Reading a minibinder interface through its substitutions

The target is a YdhG-like domain-containing protein.

Target sequence: MEKNTPKMQFKNTDEYISSFPENVQNILNKLRDIIRESAPDAEEAISYGMPTFKLNGNLVHFAAYKNHIGFYPTPSGITAFEKELFSYKQSKGAVQFPIDKPIPFDIVKQIVEFRVKENKAKAGTKRTSTKVKSNYI

Starting binder sequence: EEEEEKEKEKELLKELEKEMEELLEEAKKADEGDVEKLFEKFQQKQYIYGEPYSSDALDNIFLKYFDKFMEVVDEKQ

Predicted structure:
């Protein structure tokens, strides 16, 4: 039984999730599954000590703390869902979901779908531009 | 007593905020690889302070500095 600070270096999301109590693991696994369903082409990694999904750049991050789940969909994800997220503690780029209350998985799904569309649109723009790189514009 | 506990929390939060500003200033000067390590230290502080003390004020400090750190990350990319 480890009584010290949790490790901050994890190889992957499975190792990260395994470091928490079972009730938190259940929440984190469901969160991960919803993100996987919404972003099937995204890659999973650990970045900044957090589970991270990447699809043409960073897509979303999440983390577990003692009393809440932190969800980090970037500022655009927060702004786009301001009405749905109104009652949660939040900043410009992050929102906290209390563990002792239902996690709003339906809202998470919608945010991730929005972020996927946003990242794909940016990648599409980059792919179309290359041949005419320097004109007098 | 309750008043004394609140005063101790205020002092703790002031110290945390000072530590966070120092960490953030270090991150502004670091290269991208070192910024990730400094962000991990920021996350570690969230566990250290969050385990014994849980309050709205603590949560707001971590949200504020998460935003500030991600701004640094974005600037280096």
């Amino acid at each position: 039984m480890e009584k010290n600070t949790p490790k901050m270096q994890f190889k992957n999301t499975d190792e990260y999730i395994s470091s928490f109590p079972e009730n938190v693991q259940n929440i984190l696994n469901k969160l991960r599954d919803i993100i996987r369903e919404s972003a099937p082409d995204a890659e999973e990694a650990i970045s900044y000590g957090m589970p991270t999904f990447k699809l043409n750049g960073n897509l979303v991050h999440f983390a577990a703390y003692k009393n809440h789940i932190g969800f980090y969909p970037t500022p655009s994800g927060i702004t786009a869902f301001e009405k749905e997220l109104f009652s949660y503690k939040q900043s410009k780029g992050a929102v906290q979901f209390p563990i002792d209350k239902p996690i709003p998985f339906d809202i998470v799904k919608q945010i991730v779908e929005f972020r996927v569309k946003e990242n794909k649109a940016k990648a599409g723009t980059k792919r179309t531009s290359t041949k005419v790189k320097s004109n007098y514009i | 007593e309750e008043e004394e506990e609140k005063e101790k929390e205020k002092e703790l939060l002031k110290e945390l905020e000072k530590e966070m500003e120092e960490l953030l200033e270090e991150a502004k000067k670091a290269d991208e690889g070192d910024v990730e390590k400094l962000f991990e230290k920021f996350q570690q502080k969230q566990y250290i302070y969050g385990e014994p003390y849980s309050s709205d004020a603590l949560d707001n400090i971590f949200l504020k500095y998460f935003d500030k750190f991600m701004e640094v990350v974005d600037e280096k990319q």

All structures here are computed rather than measured, as is every verdict on whether a change strengthens, weakens or preserves binding.

The first round changes the binder's F to H at position 66, in helix 3, where F rests against the target's M50, Y72 and A94. Judged against the starting design, the substitution confers improved predicted binding. H66 keeps M50 and Y72 but leaves A94, and the binder's L63 gains a backbone hydrogen bond to target S91. A smaller, more polar ring may fit better beside the tyrosine. This variant becomes the incumbent, the design on which further substitutions are made.

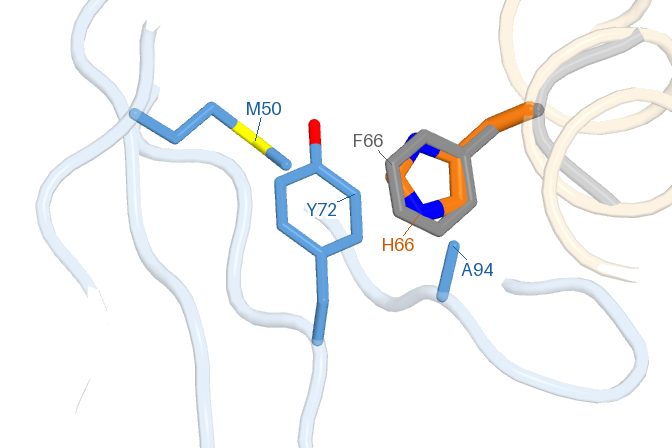
F to H at position 66 near target M50, Y72 and A94, with the old side chain gray, the new one orange and target residues blue. Throughout, dashed lines are the polar contacts of just the one model drawn; only those that persist from model to model count as bonds in the text.

The next round makes E to M at position 36, Q to M at 44 and D to L at 56. E36 hydrogen-bonds to the backbone of target Y48, Q44 grazes target T5 and P6, and D56 forms a salt bridge with target K89. Modelled binding moves sharply downward. No reliable docked arrangement emerges, so the loss of polar groups is only a possible cause.

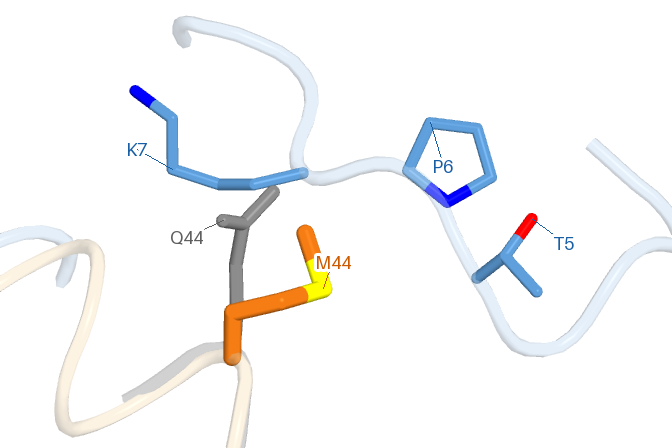
Q to M at position 44, overlaid on the earlier pose, near target T5, P6 and K7.

Helix 2 now takes E to V at position 40, Q to R at 43 and E to Q at 51. On the target, E40 lies against Y48, Q43 touches M50 and hydrogen-bonds to Y65, and E51 just reaches K66. The variant shows essentially unchanged predicted binding. V40 and R43 keep Y48 and M50, and Q51 settles against K66, but the Y65 bond and binder D59's salt bridge to K89 disappear. Gains and losses may cancel, and the incumbent stays.

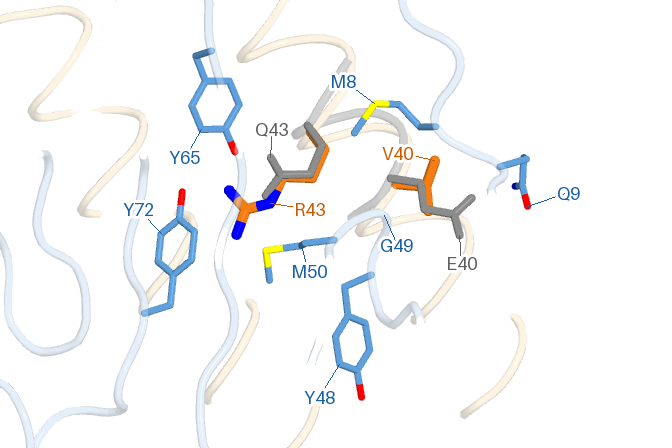
Q to R at position 43 and E to V at 40, near target Y48, M50 and Y65.

Consider Q to T at position 44 with D to Y at 56, replacing the light touch on target T5 and P6 and the charge paired with target K89. Put simply, the binder is predicted to stick less tightly. T44 skims target M8. Y56 still contacts K89, but both its position and binder D59 lose their salt bridges to that lysine, which new hydrogen bonds apparently cannot make up for.

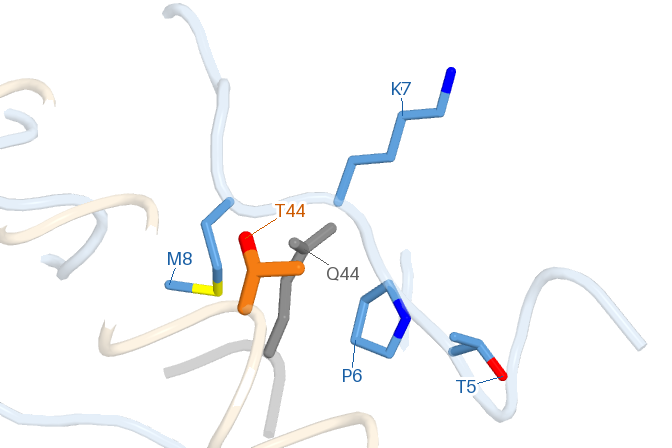
Q to T at position 44, near target T5, P6 and M8.

Another round makes F to V at position 39, Q to F at 46 and E to Q at 51. F39 leans on target Y48, Q46 hydrogen-bonds to target Y65, and E51 sits at the edge of target K66. With these in place, the binder underperforms the incumbent in the model. V39 retains Y48 and Q51 makes a backbone hydrogen bond to K66, but F46 hardly meets Y65. Losing that polar partnership may contribute.

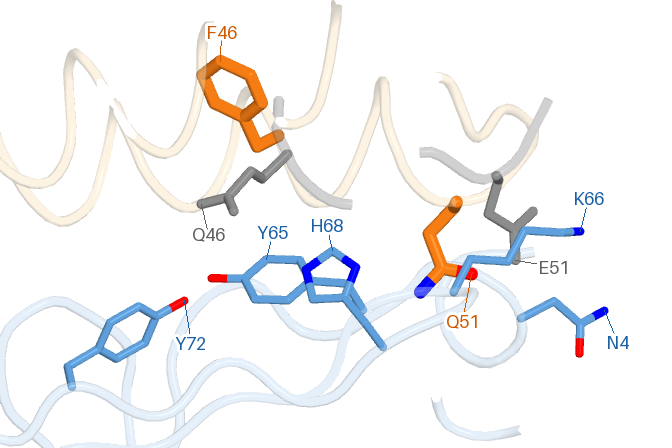
Q to F at position 46 and E to Q at 51, near target Y65 and K66.

Next come E to D at position 40, Q to R at 43 and D to G at 56, where the old residues meet target Y48, M50 with Y65, and K89, respectively. Together they confer diminished predicted binding. R43 lies along target G49 and M50, the shorter D40 leaves Y48, and G56 offers K89 only a backbone hydrogen bond. The missing tyrosine contact and salt bridge are both plausible costs.

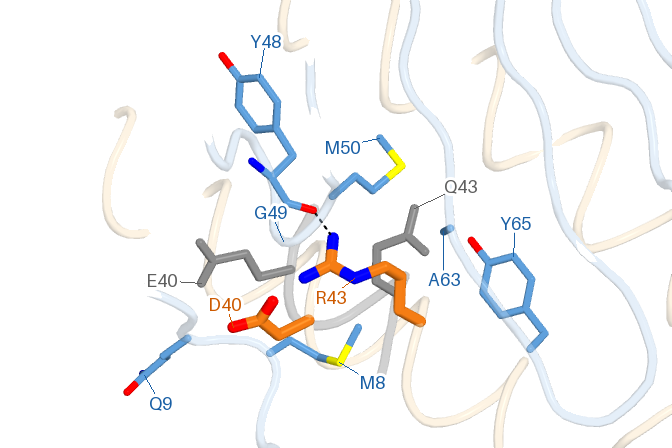
Q to R at position 43 and E to D at 40, near target Q9, Y48, G49 and M50.

A single substitution follows, Q to L at position 43, replacing the amide that touches target M50 and bonds to target Y65. Per the model, binding moves downward. L43 contacts G49 and M50 but cannot hydrogen-bond. Since arginine lost the same bond in a neutral round, the site may want a long, polar side chain more than that particular bond.

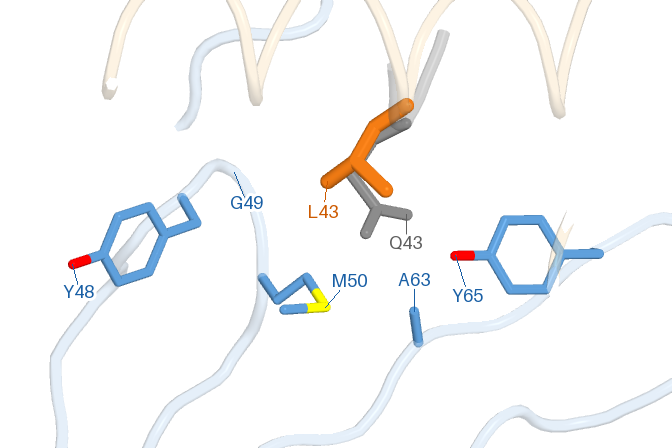
Q to L at position 43, near target G49, M50 and Y65.

Q to L at position 43 returns, with E to Y at 51 and V to F at 73. Besides Q43's contacts, this alters E51's faint touch on target K66 and V73's contact with target Y48. The variant shows much poorer predicted binding. The model cannot place it with confidence, and the two added rings may compound the leucine's cost.

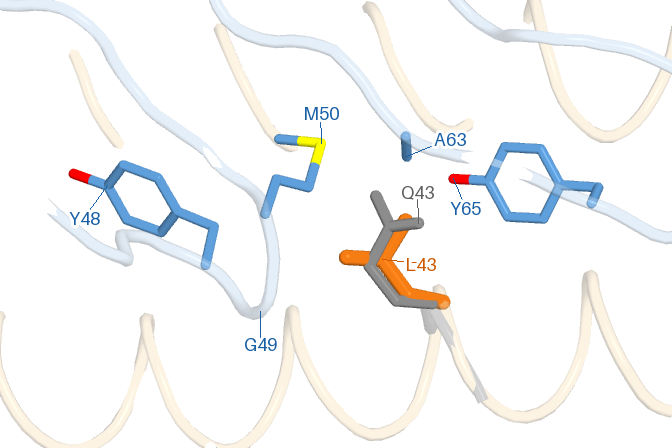
Q to L at position 43, overlaid on the earlier pose, near target M50 and Y65.

Now take E to V at position 40, against target Y48, and S to A at 54, a loop residue hydrogen-bonded to target N67. The pair is predicted to make the binder stick more tightly. V40 keeps Y48, while A54 only brushes N67. Binder Q44 gains a hydrogen bond to the backbone of target P6, and Q46 loses its bond to Y65. A nonpolar valine may suit the tyrosine ring, though neither substitution is tested alone. Both pass into the new incumbent.

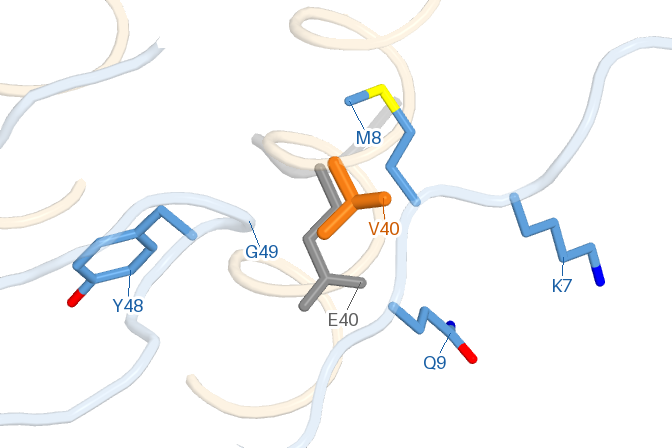
E to V at position 40, near target M8, Q9 and Y48.

The following round makes Q to R at position 43, E to Q at 51 and F to N at 62. Q43 still meets target M50 and Y65, E51 now forms a salt bridge with target K66, and F62 has no lasting target contact. In the model, this binder falls far short of the incumbent. R43 bonds to target Y65 and Y72, Q51 trades the salt bridge for a backbone hydrogen bond, and binder Y47 loses Y65 and K66. Perhaps F62 supports the binder's own fold.

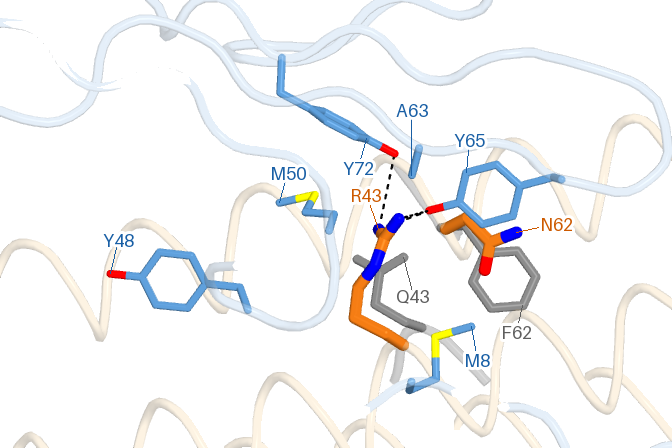
Q to R at position 43 and F to N at 62, near target M50, Y65 and Y72.

Then come Y to F at position 47 and L to F at 63. Y47 touches target M8, F20, Y65 and K66, hydrogen-bonding to the last, while L63 nestles among target K89, Q90, S91, A94 and Q96. The pair confers greatly diminished predicted binding. No trustworthy complex results, so the missing hydroxyl and the added bulk both remain suspects.

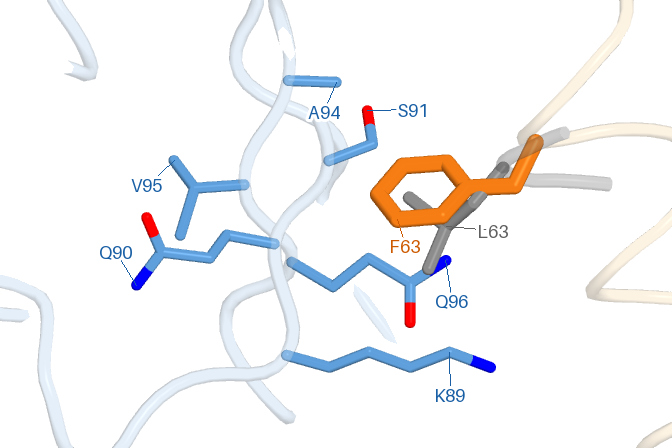
L to F at position 63, near target K89, S91, A94 and Q96.

L to F at position 63, in that same niche, is next paired with H to L at 66, whose ring meets target M50 and Y72. Computed binding drops steeply. F63 loses A94 and the backbone bond to S91, and L66 leaves both of histidine's partners, merely grazing A94. These neighbors on helix 3 seem sensitive to shape, although their effects cannot be separated here.

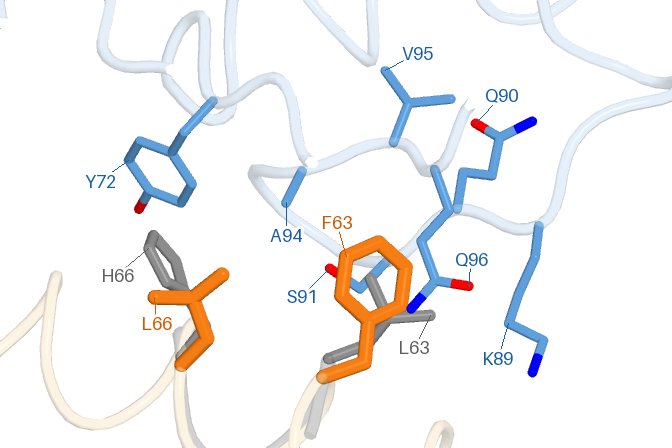
L to F at position 63 and H to L at 66, near target Y72, S91 and A94.

This round makes E to S at position 1, E to Q at 51 and H to P at 66. E1 has no stable partner, E51 pairs with target K66, and H66 touches target M50 and Y72. The variant shows far poorer predicted binding. Its placement is too uncertain to read, but proline lacks the backbone NH a helix needs and may distort helix 3.

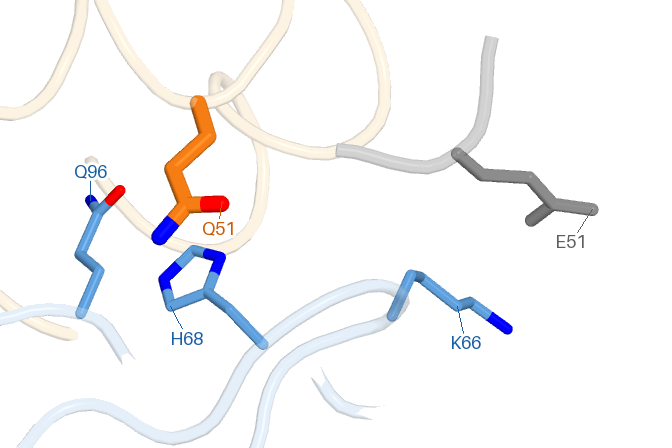
E to Q at position 51, overlaid on the earlier pose, near target K66.

Next are Q to L at position 46, E to K at 51 and V to A at 73, which contact target Y65, K66 and Y48, respectively. The binder is expected to stick less tightly. L46 and A73 keep their partners, but K51 loses the salt bridge and nearly all contact with K66. Repulsion between the lysines is a reasonable guess.

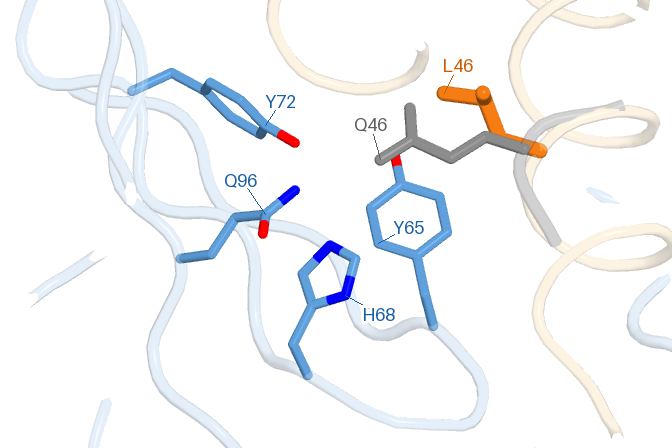
Q to L at position 46, near target Y65, H68 and Y72.

Another set is E to R at position 51, D to N at 59 and E to Y at 71. E51 and D59 form salt bridges with target K66 and K89, and E71 lightly touches target K92. With these changes, the modelled binder greatly underperforms the incumbent. Both bridges vanish, N59 keeps only target Q96, and Y71 reaches S134, Y136 and I137 at the target's end. Removing acids from a lysine-rich face probably outweighs those new contacts.

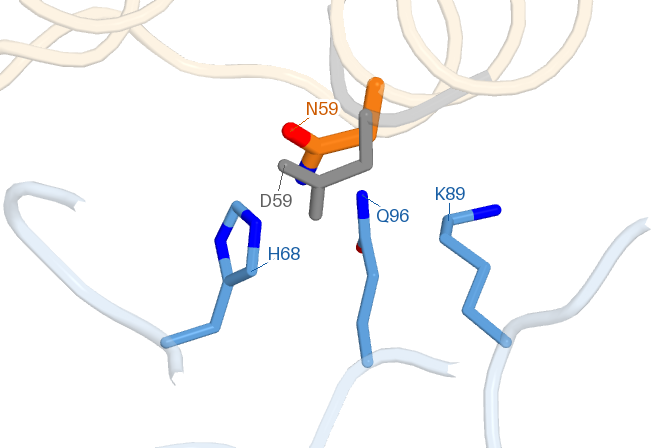
D to N at position 59, near target H68, K89 and Q96.

Back in helix 2 come E to L at position 36, F to W at 39 and Q to S at 43. E36 touches target S47 and Y48, bonding to the latter's backbone, F39 also meets Y48, and Q43 spans target M50 and Y65. The trio confers much weaker predicted binding. With no dependable structure, the contacts cannot say which substitution is responsible.

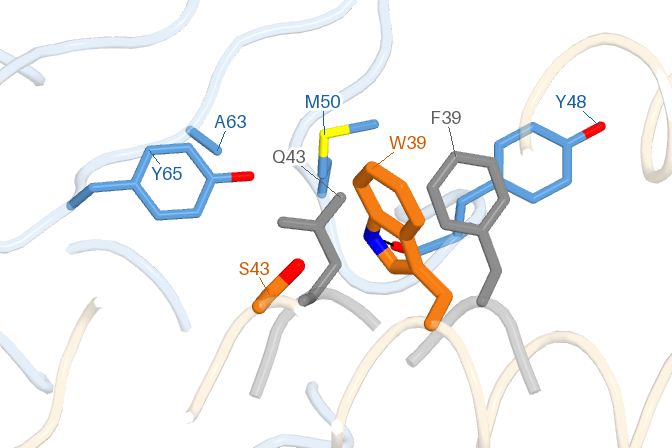
Q to S at position 43 and F to W at 39, near target Y48, M50 and Y65.

Now consider E to K at position 7, E to Q at 51 and P to K at 52. Only E51 has a steady partner, through its salt bridge to target K66. Per the model, binding moves upward. Q51 stays against K66 with a backbone hydrogen bond, binder Q46 regains its bond to target Y65, and neither new lysine engages the target. Replacing proline may help helix 2, since Q51 has also appeared in neutral and losing rounds. All three join the incumbent.

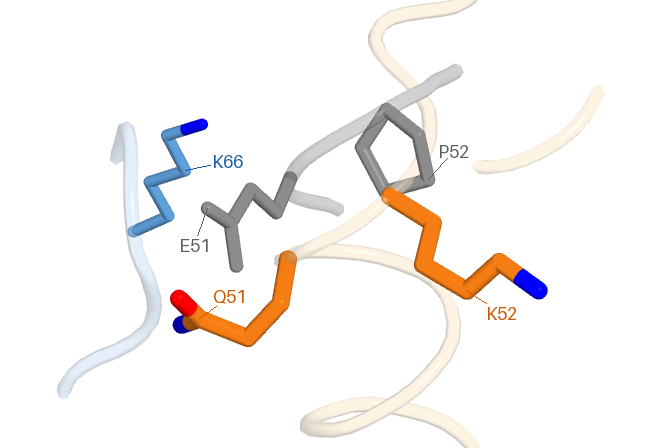
E to Q at position 51 and P to K at 52, near target K66.

The next round makes V to E at position 40, Q to E at 51 and H to F at 66, each a return to the starting residue. On the target, V40 touches M8 and Y48, Q51 touches K66, and H66 touches M50 and Y72. The variant shows much poorer predicted binding. E40 gives up its partners for a hydrogen bond to Q9, E51 keeps K66, and F66 adds A94. The drop agrees with the earlier preference for histidine and may also reflect lost nonpolar contact at 40.

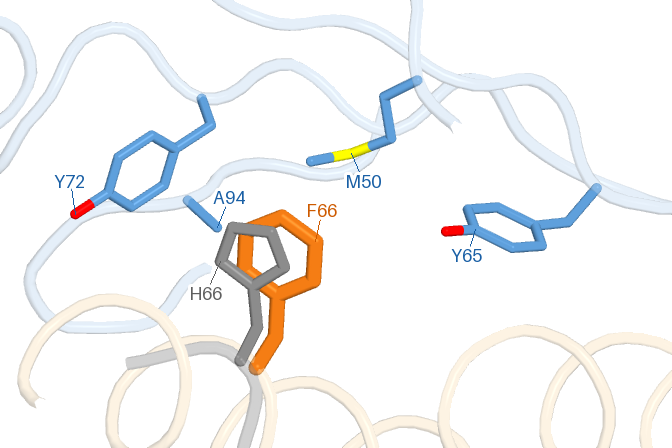
H to F at position 66, near target M50, Y72 and A94.

A further round makes V to A at position 35, Q to R at 43 and G to D at 50. V35 has no regular target contact, Q43 meets target M50 and Y65, and G50 just reaches target K66. The binder is predicted to stick more tightly. R43 lies along target G49 and M50, and A35 stays out of contact. D50 now touches Y65 and K66 and hydrogen-bonds to the K66 backbone, while binder Q51 lets go. Given arginine's mixed history, D50 is a plausible but unproven source of the gain. All three are kept.

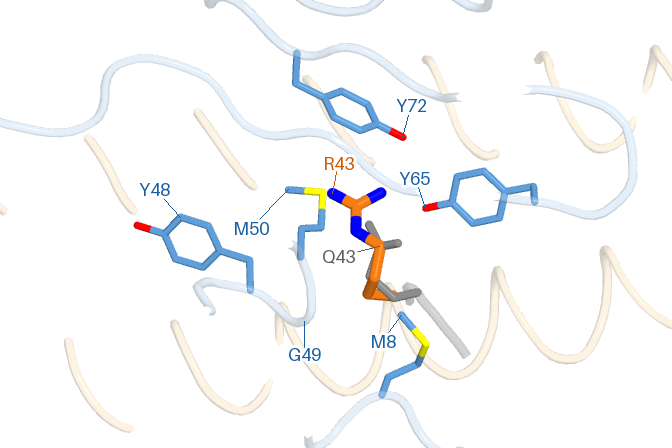
Q to R at position 43, near target G49, M50 and Y65.

This incumbent is the best design overall, with a confidently modelled interface and far better predicted binding than the start.

Final binder sequence: EEEEEKKKEKELLKELEKEMEELLEEAKKADEGDAEKLFVKFRQKQYIYDQKYASDALDNIFLKYHDKFMEVVDEKQ

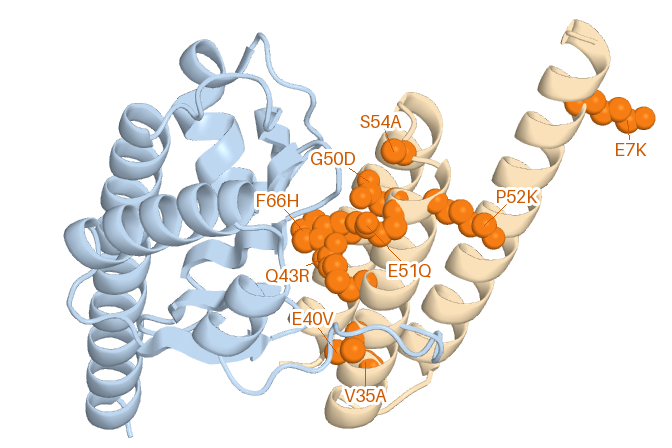
The final complex, with the target pale blue, the binder pale orange and side chains that differ from the start as orange spheres.

The predictions favor a binder that surrounds target Y48 with largely nonpolar contacts, here from F39, V40, M70 and V73, with E36 and Q77 alongside. They favor a long polar side chain, Q or R, at binder position 43 beside target M50. Binder Y47 covers target M8 and F20, while polar Q46 and D50 address target Y65 and K66. On helix 3, the preferred residues are leucine at 63, fitted between target K89, S91, A94 and Q96, and histidine at 66 against target Y72. Acids at binder positions 56, 59, 67 and 71 suit the region around target K89 and K92, although D56 makes no steady contact in the final model and D67 is never varied.

The predictions disfavor leucine at binder position 43 and phenylalanine at 66, the two comparisons made in isolation. Less certainly, because the substitutions come in groups, they advise against a bulky ring at 63, leucine or proline at 66, a positive charge at 51, nonpolar residues at 36 or 46, and removing the acids at 56 and 59.